# Fitting an antibody to ribosomal protein bS6

How can a binder cover a surface where positive and negative charges lie beside exposed hydrophobic side chains? Burying nonpolar groups is generally favorable, but burying a charge means paying for the water it loses. This largely helical site on small ribosomal subunit protein bS6, from a Planctomycetota bacterium, poses that problem to an antibody Fv.

Target sequence: MADLMPELRGDIEPKPRLYEGMFIVDINRVGTDDRSVKRAVHSLLEKHGAKVLVSTRWAEREFCYPIKKQTRGIYHLVYFECKPEKIAEIKRDCYLSGDILRVMMLRVKRVPDKVALPDGGSLELDKERTTI

Starting design: VH: DVQLQESGPSLVKPSQTLSLTCSVTGDSNPRGAKSWIRKFPGNRLEYMGYVLDEDDTFYNPSLKSRISITRDTSKNQYYLDLNSVTTEDTATYYCANGRLDYWGQGTLVTVSA VL: DIVLTQSPATLSVTPGNSVSLSCRASQSVLYLFHWYQQKSHESPRLLIKYADVRMSGIPSRFRGRGRGTRFRLSINSVETEDFGMYFCQQYFGEPETFGGGTKLEIK

In silico complex, binder last:
């Protein structure tokens, strides 16, 4: 008797997709230490099964206008794989967290070798280590 | 600096609704979630739930049929309603922000006839 | 619900000595895990976020470690101000849950 119930085999789950995320971190709550910033950002992703591929500080910047009464923050750049249905949950957790002032996530086709910096230079991207 | 203050009655009769207010000042993230937690006699802590915005709440399943958490953003106030209370709901009630970084001072609510 | 089991329930220590408090989770919570201190007649105070990130203003004698199901809070050279209750908390699963607490008291 052939198995006609594909849902019993778990083969129907959506395919993970690649995303670029820019997390603006509240330095007054988290500080500027790289480990603390990564913990604040990665906890929001890993809770929902996302796999972090690249995680790096992009900038520490003064905002053009205050975000939630803050004038400065750390822009933390992440490339990660995630099921699309989890993106809304990650965004919700950012608001719940309070450590993240803003998040911007965009689906992308690949992780670039480098990205532009606000000062005109470039940042070479290194693969995130598993032990953060 | 975020400061949270609970207010409301210290005594509630069984079968009534317990209603508490959390007033928040100094919050740099007023759209962030606010949570309610209670501490029973004997030091057991129970997470009750949170409100993030009007349609975005979480309630502990142990309380789901009895609990409502709401907000008034213009007043920076957050409200806990717990229906049909019994003496087992006697506890110190706290509000807290986000992932419980900052807690209010707590208010003891006694449920007795 | 994810159960957090703290041990010991009570820990008696002479000031100046070091202690370690344990918290075990019934399933992995990664590092979505906090430590709180609550002194008599005070509200809980967050000591350690994300298992090992010390909050601003918390003395360096407090150190958290762990990932997954086993977590520890170390206090090196306990001071008289450190006595009180210590709670662990996880937020990996919903509902968030707390441990039963460890009372740190003077020997």
């Amino acid at each position: 008797m052939a198995d006609l119930m594909p849902e019993l085999r778990g083969d129907i789950e959506p395919k993970p997709r690649l995303y670029e995320g820019m997390f603006i971190v509240d330095i007054n709550r988290v500080g500027t230490d790289d480990r603390s910033v990564k913990r604040a950002v990665h906890s929001l992703l890993e809770k929902h099964g996302a796999k972090v591929l690249v995680s790096t500080r992009w900038a520490e910047r003064e905002f053009c206008y205050p975000i939630k009464k803050q004038t400065r923050g750390i822009y933390h750049l992440v490339y990660f794989e995630c099921k699309p249905e989890k993106i809304a949950e990650i965004k919700r957790d950012c608001y719940l967290s309070g450590d993240i002032l803003r998040v911007m996530m965009l689906r992308v086709k690949r992780v670039p070798d480098k990205v532009a910096l606000p000062d005109g230079g470039s940042l070479e991207l290194d693969k995130e280590r598993t032990t953060i | 600096d975020v400061q949270l203050q609970e207010s409301g009655p210290s005594l509630v009769k069984p079968s009534q609704t317990l209603s508490l207010t959390c007033s928040v000042t100094g919050d740099s993230n007023p759209r962030g979630a606010k949570s309610w937690i209670r501490k029973f006699p004997g030091n057991r802590l129970e997470y009750m739930g949170y409100v993030l915005d009007e349609d975005d709440t979480f309630y502990n399943p142990s309380l789901k049929s009895r609990i409502s958490i709401t907000r008034d953003t213009s007043k920076n106030q957050y409200y806990l309603d717990l229906n049909s209370v019994t003496t087992e709901d006697t506890a110190t009630y706290y509000c807290a922000n986000g992932r419980l970084d900052y807690w209010g001072q707590g208010t003891l609510v006694t449920v007795s006839a | 619900d994810i159960v957090l089991t703290q041990s010991p329930a009570t820990l008696s220590v002479t000031p100046g000595n070091s202690v370690s408090l344990s918290c075990r989770a019934s399933q992995s919570v990664l590092y979505l895990f906090h430590w709180y201190q609550q002194k008599s007649h005070e509200s809980p105070r967050l000591l350690i976020k994300y298992a090992d990130v010390r909050m601003s203003g918390i003395p360096s004698r407090f150190r958290g470690r762990g990932r997954g199901t086993r977590f520890r809070l170390s206090i090196n050279s306990v001071e008289t101000e450190d006595f009180g209750m210590y709670f662990c908390q996880q937020y990996f699963g919903e509902p968030e849950t707390f441990g039963g607490g460890t009372k740190l008291e003077i020997k």

Every structure and binding effect described here is computed, not measured. Numbering is sequential along each chain and follows no antibody scheme. Binder residues are marked heavy-chain or light-chain, and all others belong to the target. Each mutant is built on and compared with the running best, initially the starting design.

## The CDR-L2, CDR-H2 and CDR-L1 loops

What does light-chain D52E do in CDR-L2?

Prediction: The mutant is predicted to bind worse. Glutamate keeps aspartate's salt bridges to target Arg35 and Arg39 and adds packing against Arg39. Elsewhere, some light-chain packing appears, while heavy-chain Asn29 loses its hydrogen bond to Lys68. These contacts do not clearly explain the decline, and aspartate stays.

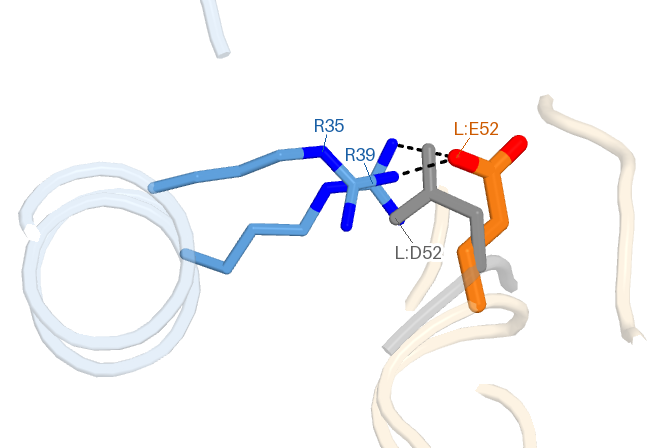
Light-chain D52E is shown with the old side chain gray, the new one orange, and target Arg35 and Arg39 blue. Each close-up shows one of several predicted models, with close polar atoms joined by dashes; only those that persist from model to model count as bonds in the text.

How do heavy-chain L52Y and light-chain L32N fare together?

Prediction: Predicted binding is essentially unchanged. Tyrosine rests against target Tyr95, as leucine does. Asparagine trades leucine's packing on Ser43 and Lys47 for a hydrogen bond to the Ser43 backbone. Both replacements may be tolerated, or their effects may cancel; neither is kept.

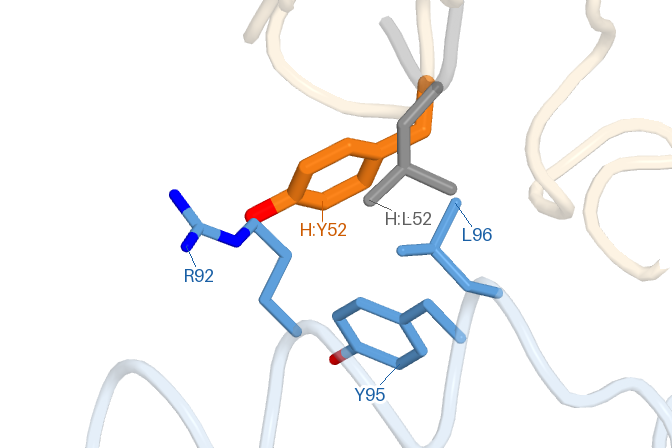
Heavy-chain L52Y is shown with target Arg92, Tyr95 and Leu96.

What follows from heavy-chain L52K?

Prediction: By the model, this mutant is far less likely to bind, so leucine stays. Leucine lies against target Tyr95, but the lysine mutant has no reliable pose from which to read contacts. A positive charge plausibly suits this hydrophobic patch poorly, especially near Arg92.

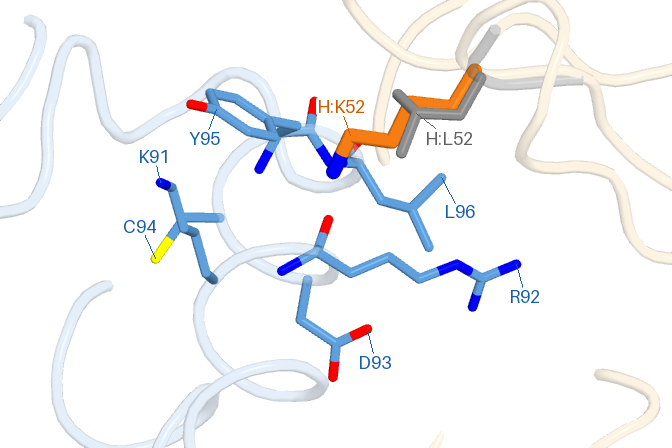
Heavy-chain L52K is overlaid on the earlier design's pose, beside target Arg92, Tyr95 and Leu96.

## The light-chain face

What happens when light-chain Y31P and D52A are combined?

Prediction: The pair comes out far behind in the prediction and is dropped. In CDR-L1, tyrosine spans target Arg39, His42, Ser43 and Glu46, hydrogen-bonding to Glu46 and the Ser43 backbone; proline reaches only Ser43. Alanine touches Arg39 but cannot make aspartate's salt bridges to Arg35 and Arg39. Lost helix coverage, lost charge pairing or both could be responsible.

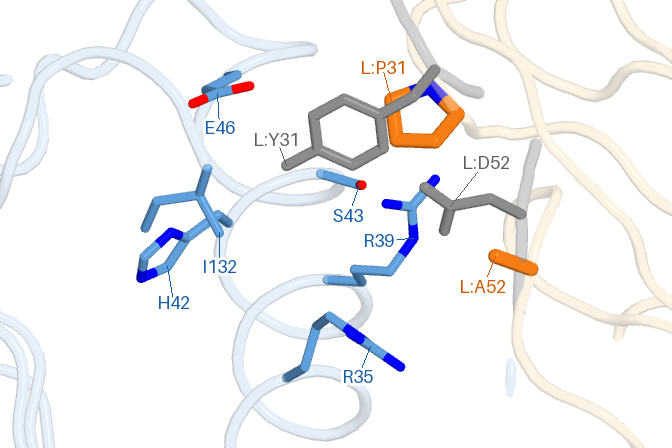
Light-chain Y31P and D52A appear with target Arg35, Arg39, His42, Ser43 and Glu46.

How does the framework replacement light-chain K49A fare?

Prediction: Predicted binding is greatly reduced, and lysine stays. Although close to the positive target Arg29, lysine forms a salt bridge with Asp99. The alanine mutant cannot be placed with confidence, so the importance of that bridge is an inference.

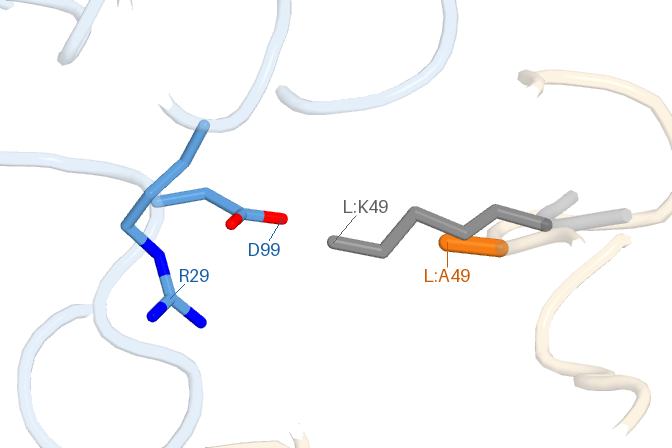
Light-chain K49A appears with target Arg29 and Asp99.

What is the effect of light-chain Y50Q in CDR-L2?

Prediction: The calculation strongly disfavors it. Tyrosine covers target Arg39, Ala40 and Ser43, with a backbone hydrogen bond to Arg39 and a hydrogen bond to Asp99. Glutamine retains only the packing against Arg39, suggesting that a flexible amide cannot match the ring's breadth and reach. Tyrosine is retained.

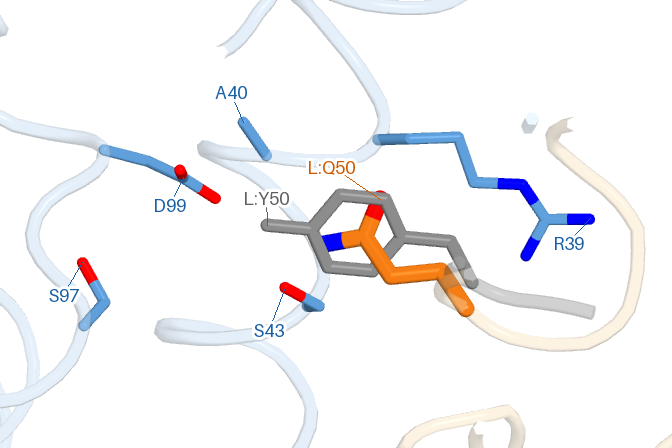
Light-chain Y50Q is shown among target Arg39, Ala40, Ser43 and Asp99.

What does light-chain L32F do in CDR-L1?

Prediction: This mutant is predicted to bind much worse and is set aside. Leucine fits against target Ser43 and Lys47, whereas phenylalanine yields no dependable arrangement of the complex. The ring may be too bulky, which would fit the apparent tolerance of the smaller asparagine.

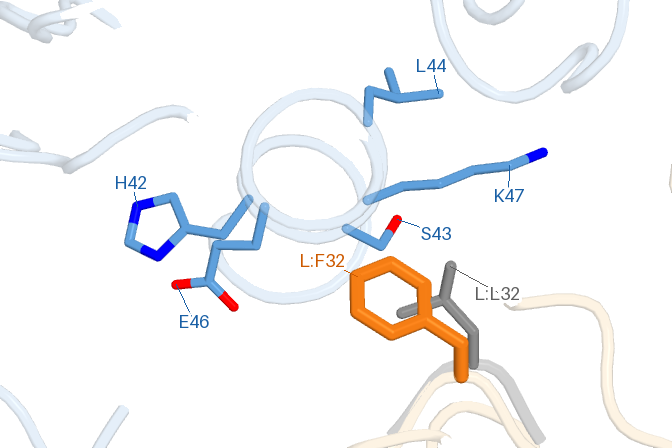
Light-chain L32F is overlaid on the earlier design's pose, near target Ser43, Leu44 and Lys47.

## The CDR-H1, CDR-H3 and CDR-L1 loops

How does heavy-chain A33G fare in CDR-H1?

Prediction: It comes out ahead in the prediction and joins the running best. Alanine contacts target Leu96, while glycine only grazes Tyr95. Meanwhile, heavy-chain Leu52 gains packing against Arg92 and heavy-chain Arg99 against Ser97, although light-chain Tyr50 loses its backbone hydrogen bond to Arg39. Removing the methyl group may let neighboring loops settle closer.

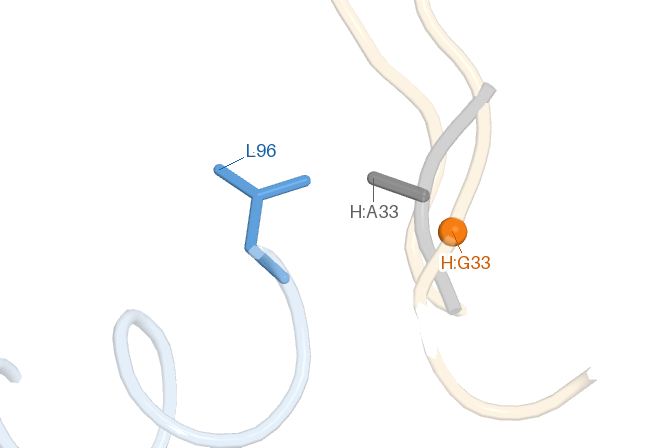
Heavy-chain A33G is shown beside target Leu96.

What follows from heavy-chain R99F in CDR-H3?

Prediction: Predicted binding is reduced, so arginine stays. Despite the nearby positive charge of target Lys47, arginine forms a salt bridge with Asp93 and lies against Leu96 and Ser97. Phenylalanine keeps the Ser97 contact and gains a backbone-to-backbone hydrogen bond with Leu96, but loses the bridge. That loss, perhaps with the departure of light-chain Tyr31 from Ser43, probably outweighs any relief from repulsion.

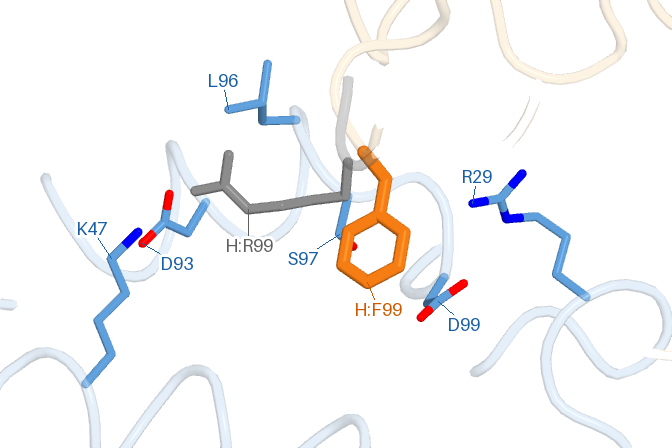
Heavy-chain R99F appears with target Lys47, Asp93, Leu96 and Ser97.

What happens when heavy-chain G32L accompanies light-chain Y31F?

Prediction: The calculation favors the pair, and both enter the running best. Where glycine only brushes target Tyr95, leucine packs against Tyr95 and Leu96. Backbone-to-backbone hydrogen bonds also appear, linking heavy-chain Gly33 to Tyr95 and heavy-chain Arg99 to Leu96. Phenylalanine gives up tyrosine's hydrogen bonds to Ser43 and Glu46 but covers Arg39, His42, Ser43 and Glu46. Fuller burial of the hydrophobic patch is a plausible explanation, though neither replacement can be credited alone.

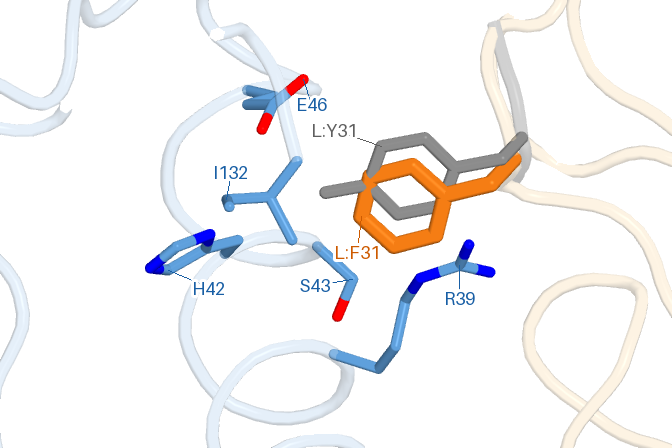
Light-chain Y31F is shown with target Arg39, His42, Ser43 and Glu46.

How does heavy-chain R99F fare on this running best?

Prediction: Here it is predicted to bind far worse, and it is dropped. The salt bridge to target Asp93 and the packing on Leu96 disappear, and the backbone hydrogen bond to Leu96, already present, is no longer a gain. Heavy-chain Leu32 also loses its packing on Tyr95 and Leu96, and heavy-chain Tyr50 its hydrogen bond to Arg92. Arginine may therefore help position the neighboring loops.

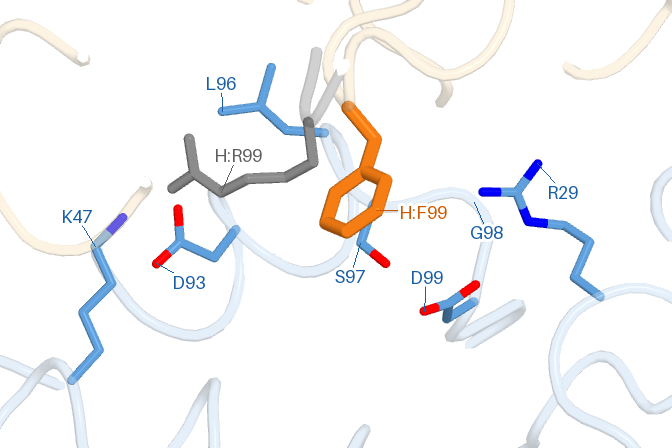
Heavy-chain R99F is shown among target Lys47, Asp93, Leu96, Ser97 and Gly98.

## Around target Tyr95 and Lys47

What does heavy-chain L52V do in CDR-H2?

Prediction: The mutant comes out about level in the prediction, and leucine remains. Valine contacts the same target residues, Arg92, Tyr95 and Leu96, although heavy-chain Tyr50 loses its hold on Arg92. A smaller hydrophobic side chain appears sufficient here.

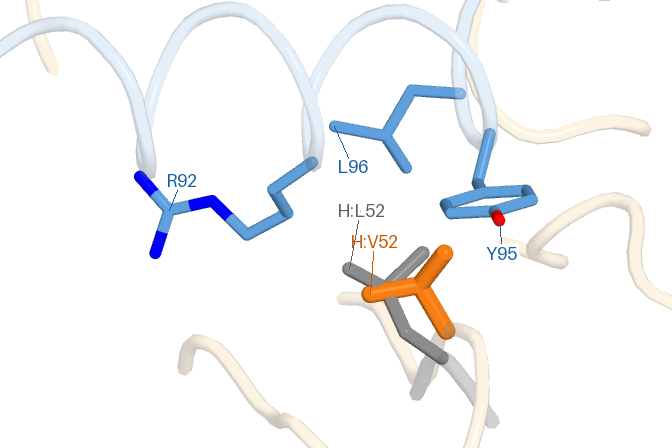
Heavy-chain L52V appears with target Arg92, Tyr95 and Leu96.

What is the combined effect of heavy-chain L32A and R99F?

Prediction: The mutant is much less likely to bind, by the model, and neither replacement is kept. Leucine's packing on target Tyr95 and Leu96 gives way to alanine's faint contact with Tyr95 and Gly98. Phenylalanine holds only Ser97, losing arginine's links to Asp93 and Leu96. Since heavy-chain R99F alone is already strongly disfavored by the calculation, alanine's share is uncertain.

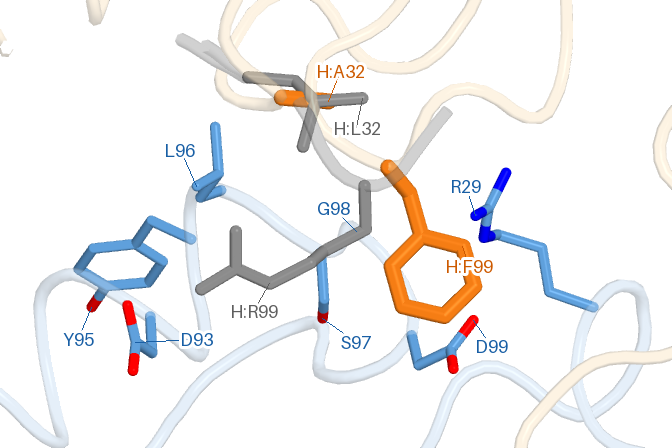
Heavy-chain L32A and R99F are shown with target Asp93, Tyr95, Leu96, Ser97 and Gly98.

How do heavy-chain R31N and D53N fare together?

Prediction: The calculation finds little difference, and the running best stands. In CDR-H1, asparagine keeps arginine's packing against target Tyr95 without its hydrogen bond. Heavy-chain position 53, in CDR-H2, makes no lasting target contact with either side chain. Neither original charge appears essential, though the effects could offset each other.

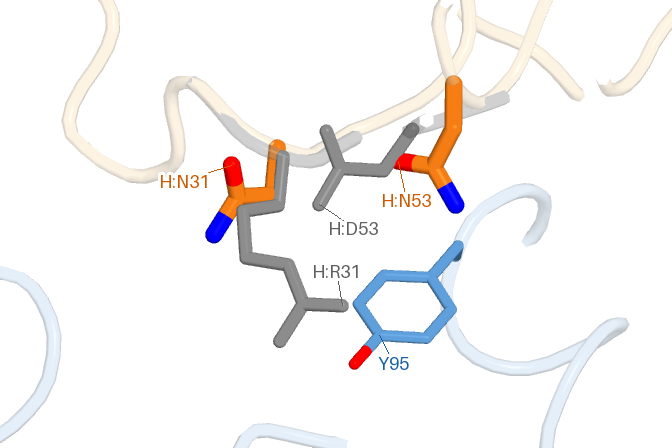
Heavy-chain R31N and D53N appear with target Tyr95.

What does light-chain L32F do now that its neighbor is light-chain Phe31?

Prediction: Predicted binding is again sharply reduced, so leucine stays. Leucine still sits against target Ser43 and Lys47, and the mutant again lacks a trustworthy pose. The repeat supports the idea of limited room without demonstrating a clash.

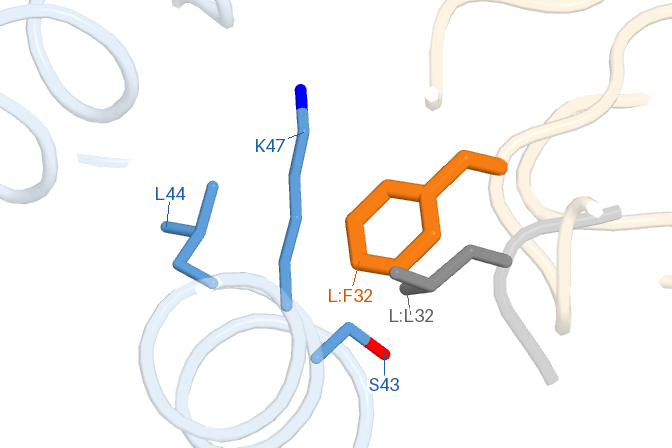
Light-chain L32F is shown with target Ser43, Leu44 and Lys47.

## The whole interface

The overall best design carries heavy-chain G32L and A33G with light-chain Y31F. It is predicted to bind better than the starting design, and its interface is modelled with confidence.

Final design: VH: DVQLQESGPSLVKPSQTLSLTCSVTGDSNPRLGKSWIRKFPGNRLEYMGYVLDEDDTFYNPSLKSRISITRDTSKNQYYLDLNSVTTEDTATYYCANGRLDYWGQGTLVTVSA VL: DIVLTQSPATLSVTPGNSVSLSCRASQSVLFLFHWYQQKSHESPRLLIKYADVRMSGIPSRFRGRGRGTRFRLSINSVETEDFGMYFCQQYFGEPETFGGGTKLEIK

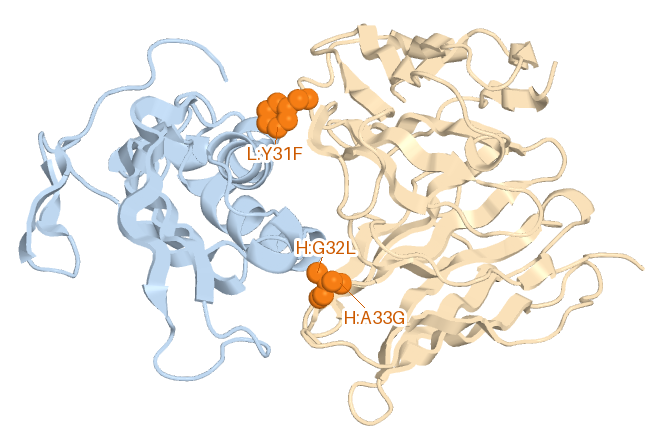
The final complex shows the target in pale blue, the binder in pale orange, and side chains that differ from the start as orange spheres.

On the heavy-chain side, the predictions favor hydrophobic cover and close backbone contact at target Tyr95 and Leu96. Heavy-chain Leu32 beside the minimal heavy-chain Gly33 supplies both, although the leucine's predicted benefit is seen only together with light-chain Phe31. Heavy-chain position 52 accepts leucine or valine, and heavy-chain position 99 is best served, among the residues tried, by arginine paired with target Asp93.

On the light-chain side, they favor aromatic rings at positions 31 and 50 along the target helix from Arg39 to Glu46, and a moderately sized side chain such as leucine at light-chain position 32. Matched charges flank these contacts: light-chain Lys49 meets target Asp99, and light-chain Asp52, preferred over glutamate, meets Arg35 and Arg39.

The predictions argue against lysine at heavy-chain position 52, phenylalanine at heavy-chain position 99 or light-chain position 32, and replacements that remove those aromatic rings or salt bridges.